User: I want to understand what improves a 76-residue minibinder against pyridoxamine 5'-phosphate oxidase from Nocardioides. The target sequence may be only one domain.
Target: MLHHRDLSPDECLAHLREAEVGRMAVSTPGGPHIVPLTYVLHDGRVVVRTSPWSIVGTHAREGLVAFEVDALDVASRSGWSVVVRGRGEFVTDPARLAAVRECWPVPWAAGTRTLVVALPTTDVTGRTFGASSIAHSA
Starting binder: RSYKVLRAPRPSNGDSIFQVFYKGDIVDVGFDKNGKVLFALQHKDTLTPKELKELLKELIEANKSGELDEVIKEFQ

In silico complex, binder last:
């Protein structure tokens, strides 16, 4: 029997700081797309690197998007998920770009120019779940 | 014109994204629906700040005048 609990915003942010990969959902004229992406949490925003020509680069500013991160332990049947909703913003200020570059877990390739998209975490929700009360209390 | 369009935008929700060749570099340039520059990303990082500014000024003017739309039609 699985038990579920809503996460507070602070718990959501703590989980976002721990993980490195999520999925961005965007709407396009051809329908919804989900794109797996490496990210960082920086200055209260989910930050991803993409291309101007990608689904994300093309559509992240067009409306509300969602970014989902989770961690699941199949053996214990426990885990958590966090969803951030908002509008994508391009990060173009050189000082802000430098700050993001410094906290990125994998160095940017030399000579590569990428489009940086940020998603504020002001609309964040999350859940935690587990298979038993003992497993869930951890 | 001092640039060559390499890749023109597909229809999108108001933003326009171009890839141009200019003085030996490839530059990805984005405009919002009002014609404001959203980004300019060099592939080789070989343009001086002055050269990049001159390119952007030319693209902004071409966008305002409708000339850029004509170049896009030629691209297909």
How does this design sit?

Model: Everything said here about structure and binding is inferred by computation, not observed in an experiment. In the model, the binder's strands supply most of the contacts. R7, I17, Q19 and D28 gather around the target's W53, with D28 also touching P52 and hydrogen-bonding to W53. On strand 4, L38 meets the target's R61 and F90, F39 meets P52, F90 and L115, and L41 meets P52 and L115. D15 forms a salt bridge with R61, and N13, in a loop, rests against E62.

User: The first candidate combines Q19→M on strand 2, D32→A in a loop and L41→R on strand 4. What happens?

Model: Computed binding goes down sharply, and the working design stays as it is. The model settles on no reliable pose, so the new contacts can't be read. Before the change, Q19 lies against W53, D32 only grazes R61, and L41 presses on P52 and L115. Placing a charge at that greasy spot may contribute, but the three substitutions aren't separated.

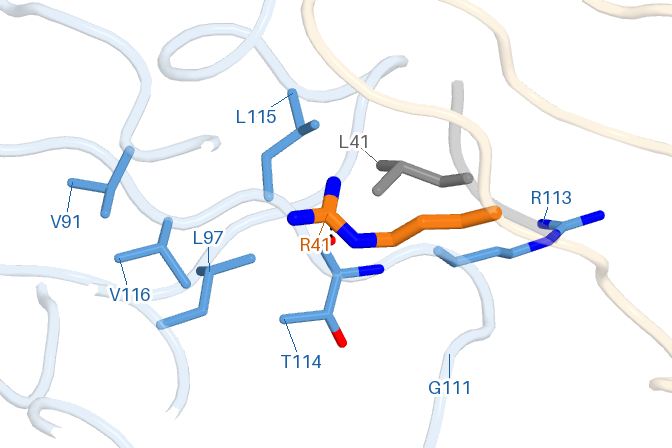
Binder substitution L41→R, with the old side chain in gray, the new one in orange and target residues V91, L97, G111, R113, T114, L115 and V116 in blue. Dashes in these pictures mark polar contacts in a single prediction; a bond that most other predictions lack is treated as absent in the text.

User: What about F39→A, L41→E and Q42→Y, all on strand 4?

Model: This candidate is expected to reduce affinity greatly, so it is dropped. Again there is no trustworthy pose. F39 and L41 both cover P52 and L115, and F39 also reaches F90, while Q42 has only a glancing touch on R113. Alanine offers far less surface than phenylalanine, and glutamate brings charge to a nonpolar patch. Either could hurt; the group can't say which does.

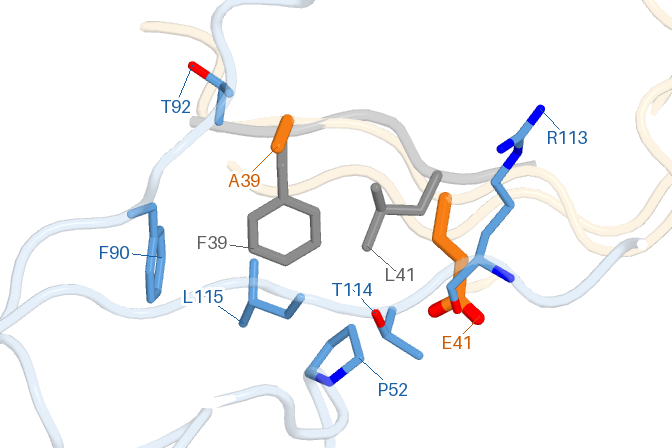
Binder substitutions L41→E and F39→A, laid onto the earlier design's pose, near target residues P52, F90, T92, R113, T114 and L115.

User: Now R7→Y on strand 1, with L38→K and F39→N on strand 4?

Model: Predicted affinity falls steeply, and the working design is unchanged. The pose is unreliable once more. R7 normally sits on W53, L38 on R61 and F90, and F39 on P52, F90 and L115. One plausible problem is L38→K, which would put a positive charge beside the target's positive R61. F39→N also swaps an aromatic ring for a small polar group, so the blame remains shared.

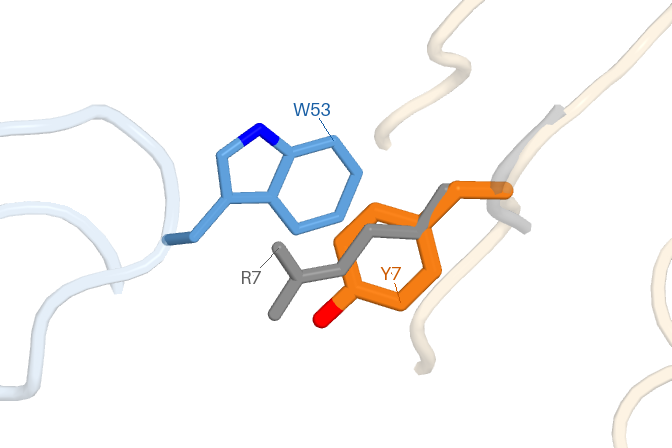
Binder substitution R7→Y, laid onto the earlier design's pose, beside target residue W53.

User: The next candidate looks gentler: A8→S on strand 1, L41→V on strand 4 and H43→Y in a loop.

Model: Even so, computed binding drops by a large margin, and nothing is carried forward. A8 and H43 make only slight contact, with W53 and G111 respectively. L41 has the substantial contacts, and valine keeps its greasy character but is smaller. That seems a modest loss for so large a fall. With no dependable pose, the contacts don't explain it.

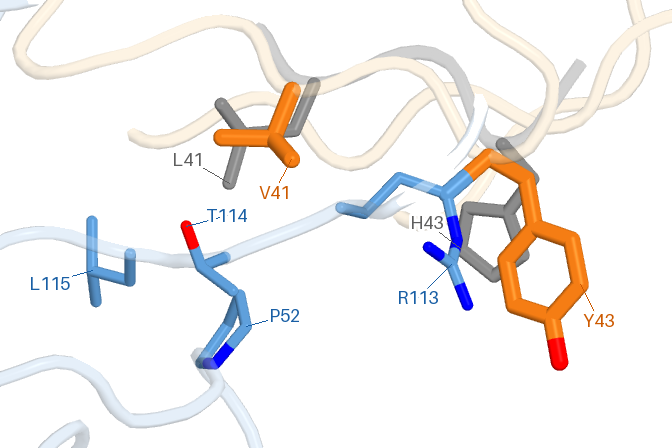
Binder substitutions L41→V and H43→Y, with target residues P52, R113, T114 and L115.

User: And N13→S, F39→Y and D45→P together? Positions 13 and 45 are in loops, and 39 is on strand 4.

Model: Predicted affinity stays about level, so the working design is kept. Y39 holds the same three neighbours as F39: P52, F90 and L115. That is reasonable, since tyrosine keeps the aromatic ring. S13 loses N13's steady contact with E62, while P45 gains one with G111. These shifts may offset one another, but the group doesn't prove it.

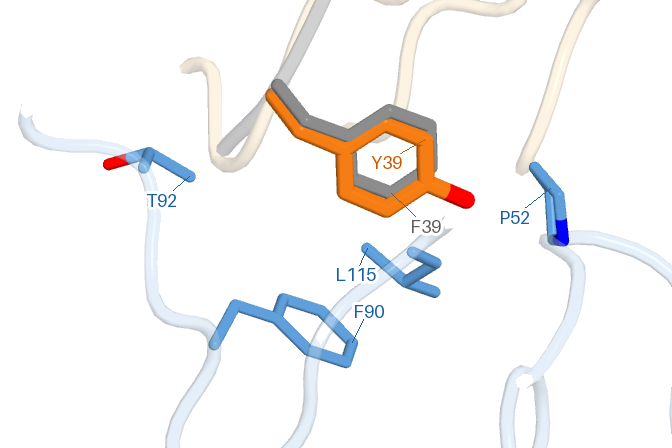
Binder substitution F39→Y, with target residues P52, F90, T92 and L115.

User: How does N13→K fare alongside D28→M on strand 3 and D45→Y?

Model: It is expected to reduce affinity severely, and the working design stands. No reliable pose emerges. D28 touches P52 and W53 and hydrogen-bonds to W53; methionine's side chain is a poor substitute for that polar role, which may matter. N13 lies against E62, where lysine's opposite charge looks suitable on paper, and D45 has no steady contact to lose. The three effects remain tangled.

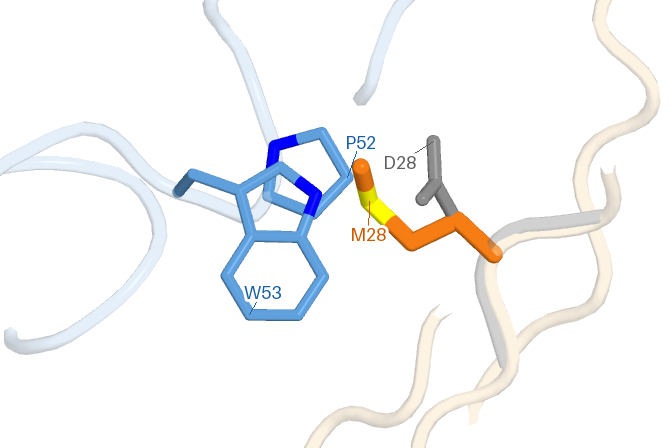
Binder substitution D28→M, laid onto the earlier design's pose, near target residues P52 and W53.

User: Then a single substitution, F18→W on strand 2. One aromatic replaces another.

Model: Computed binding goes down sharply, and F18 stays. This time the loss belongs to one change. F18 only brushes W53, so lost contact can't account for it. Tryptophan is bulkier and may not fit at this position, but without a trustworthy pose that is only a guess.

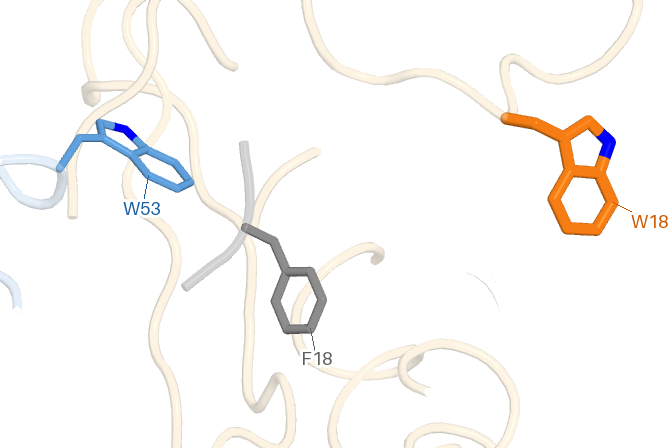
Binder substitution F18→W, laid onto the earlier design's pose, beside target residue W53.

User: What does N13→R do alone?

Model: Next to nothing: predicted affinity is about the same, and N13 is retained. N13's side chain rests on E62. In the variant, the contact with E62 is a hydrogen bond from residue 13's backbone, not from the arginine side chain. The added positive charge forms no modelled salt bridge, which may be why it brings no benefit.

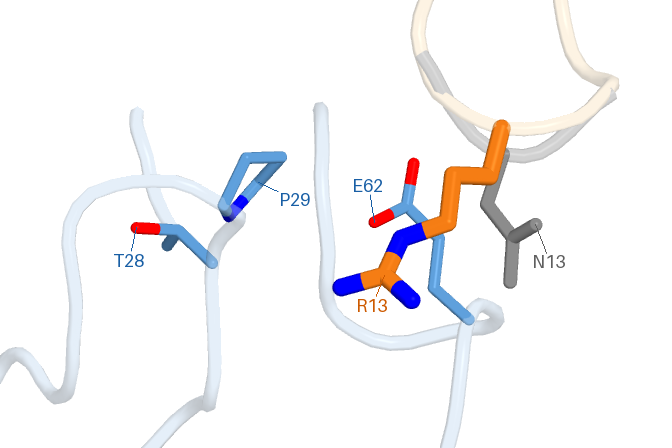
Binder substitution N13→R, with target residues T28, P29 and E62.

User: And P11→L, on strand 1?

Model: Predicted affinity rises, and L11 enters the working design. Neither P11 nor L11 has a steady contact with the target. The visible change is next door: R10 now lies on W53, hydrogen-bonds to W53's backbone and also hydrogen-bonds to T58. Losing a rigid proline may let the strand adjust, though the contacts show only an indirect effect.

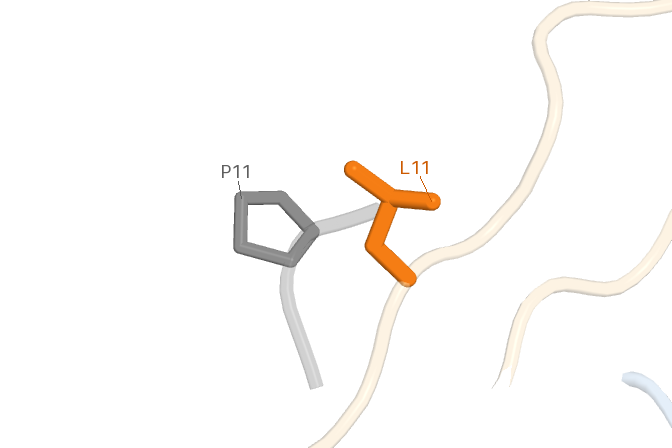
Binder substitution P11→L, with no target residue close enough to be drawn.

User: Building on that, what does S12→P in the neighbouring loop do?

Model: It is expected to reduce affinity greatly, so S12 remains. S12 hydrogen-bonds to T58's backbone and to H59 and E62; P12 merely rests against E62. R10 also loses its contacts with W53 and T58. P9 now touches W53 and L11 touches T58, but those gains don't compensate. Proline's side chain cannot hydrogen-bond, a likely part of the loss.

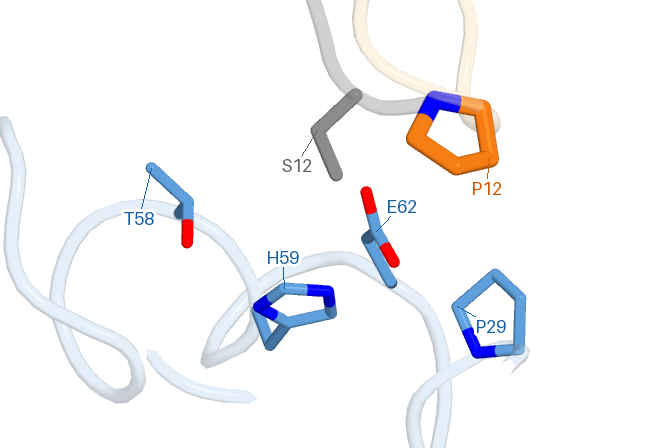
Binder substitution S12→P, with target residues P29, T58, H59 and E62.

User: Next come P9→R on strand 1, Q19→E on strand 2 and F39→Y on strand 4.

Model: Computed binding goes up, and all three join the working design. R9 lies on W53, which P9 barely reached. E19 keeps Q19's contact with W53 and adds a salt bridge to R113, a natural match of opposite charges. Y39 keeps P52, F90 and L115. Elsewhere, L11 now touches T58, while R10 gives up its W53 and T58 contacts, so those aren't essential to a better prediction. The gain belongs to the group.

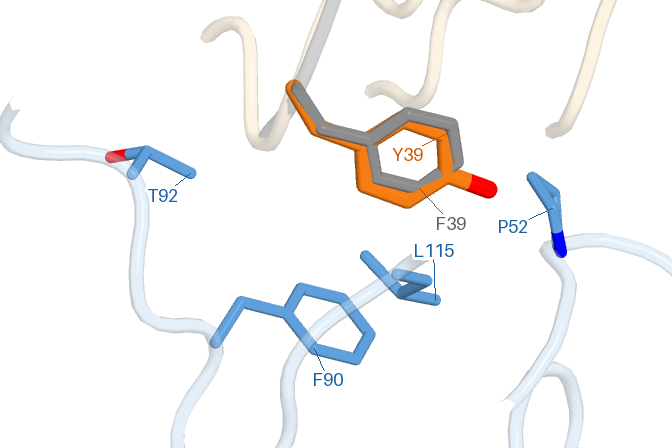
Binder substitution F39→Y, with target residues P52, F90, T92 and L115.

User: With those in place, what about H43→E?

Model: Predicted affinity improves again, and E43 is carried forward. H43 already packs against R113 and hydrogen-bonds to it. E43 keeps the packing, adds a salt bridge to R113 and pairs backbone to backbone with T112. E19 also gains a hydrogen bond to W53, I26 contacts R113, and D28 contacts W53. A negative charge facing a positive one is the simplest explanation.

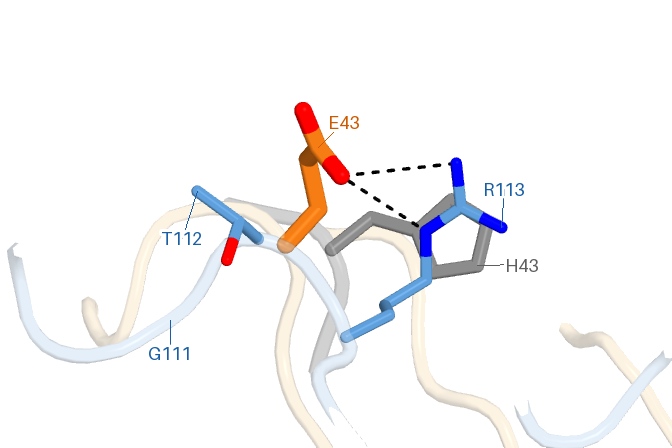
Binder substitution H43→E, with target residues G111, T112 and R113.

User: Can R9→K stand in for the arginine?

Model: Roughly, yes: computed binding is essentially unchanged, and R9 is kept. K9 only skims W53, where R9 packs against it, and E43 loses its backbone pairing with T112. Both side chains are positively charged, so the similarity is unsurprising. The closer contact made by R9 seems to count for little by itself.

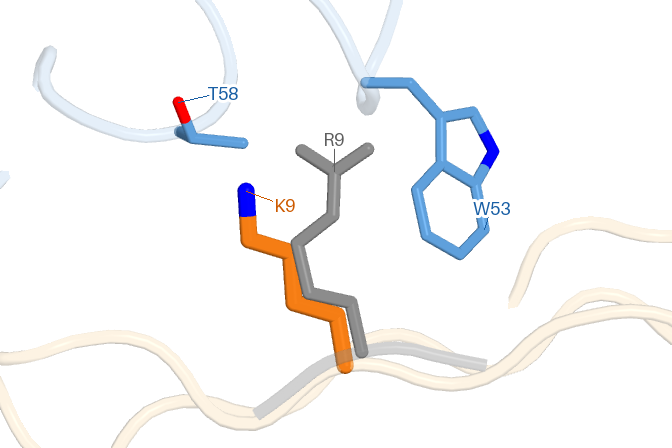
Binder substitution R9→K, with target residues W53 and T58.

User: And L41→K, by itself?

Model: Predicted affinity falls, so L41 stays. In the working design L41 touches P52, R113, T114 and L115. K41 keeps the last three but loses P52, and the backbone pairings of Q42 and E43 with T112 disappear too. A charged side chain probably suits this partly greasy pocket less well than leucine.

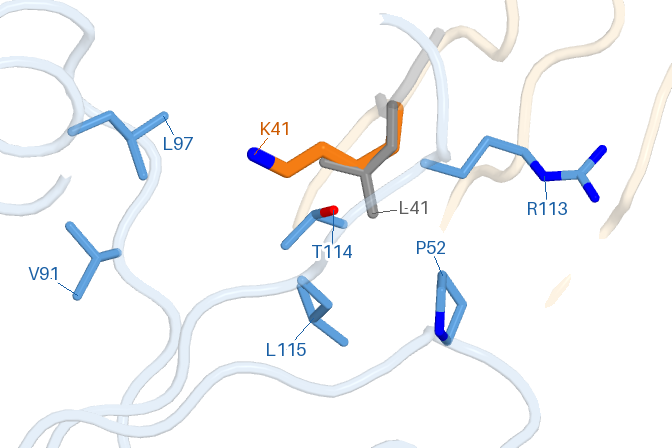
Binder substitution L41→K, with target residues P52, V91, L97, R113, T114 and L115.

User: How about L11→D?

Model: That is expected to reduce affinity, and L11 is retained. L11 packs on T58; D11 instead sits near E62, and two negative charges should repel. R9 gains a hydrogen bond to P52's backbone, plus packing and a hydrogen bond with T58, but these don't rescue the prediction.

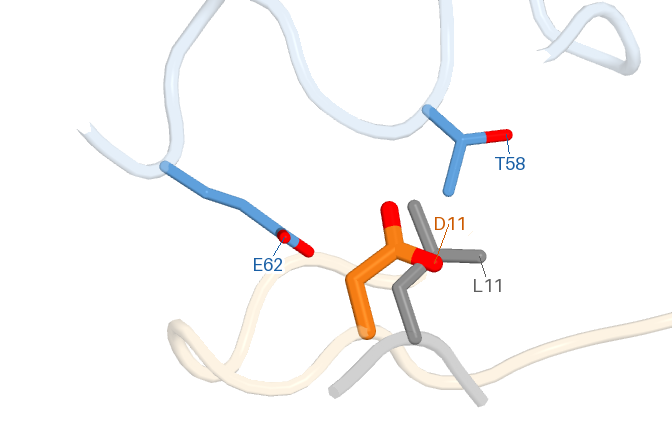
Binder substitution L11→D, with target residues T58 and E62.

User: Finally, I17→V on strand 2, I26→D on strand 3 and Y39→I?

Model: Computed binding goes down, and the working design holds. V17 keeps W53 and adds P52, while I39 retains P52, F90 and L115 but lacks an aromatic ring. D26 only grazes R113, which I26 packs against, and E19 loses its hydrogen bond to W53. New contacts from R9 to T58 and from S12 and N13 to E62 don't make up for this. Losing the ring may matter, but the three substitutions aren't separated.

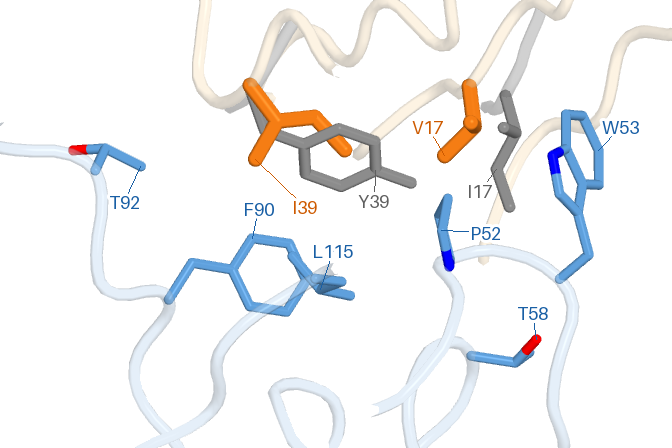
Binder substitutions Y39→I and I17→V, with target residues P52, W53, T58, F90, T92 and L115.

User: So which design finishes best?

Model: The one reached with H43→E, which carries P9→R, P11→L, Q19→E, F39→Y and H43→E. Its predicted affinity is far above the starting design's, and its modelled interface is confident.
Final binder: RSYKVLRARRLSNGDSIFEVFYKGDIVDVGFDKNGKVLYALQEKDTLTPKELKELLKELIEANKSGELDEVIKEFQ

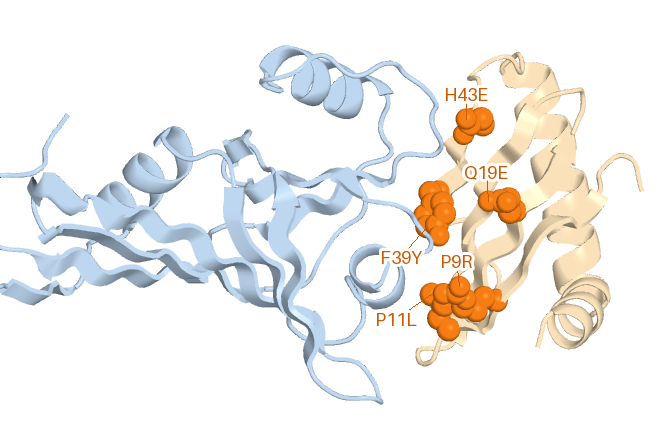
The whole final complex, with the target in pale blue, the binder in pale orange and the side chains that differ from the start as orange spheres.

User: What does this target want from a binder?

Model: The predictions favor acids facing R113. E43 has the clearest support because it was tested alone; E19 fits the same pattern but arrived in a group. D28 also bridges to R113 in the final model, and D15 pairs with R61, though D15 was never varied.

Around P52, F90 and L115, they favor a greasy, aromatic-bearing strand 4. Leucine suits position 41: lysine alone is predicted to weaken binding, and arginine, glutamate and valine appear only in losing groups. At 39, phenylalanine and tyrosine both keep the contacts, while alanine, asparagine and isoleucine all occur in losing groups, so the preference for a ring is likely but not isolated.

W53 is met by a mixed set: R7, R9, I17, E19 and D28. Arginine and lysine are about equal at 9. Near T58 and E62, leucine is favored at 11 over proline or aspartate, and serine at 12 over proline. Position 13 appears more forgiving, since arginine alone changes little.

What to avoid, then, is charge at 41, a negative charge at 11, proline at 12 and tryptophan at 18, though the contacts don't explain that last one. Whether any of these designs really binds remains unknown.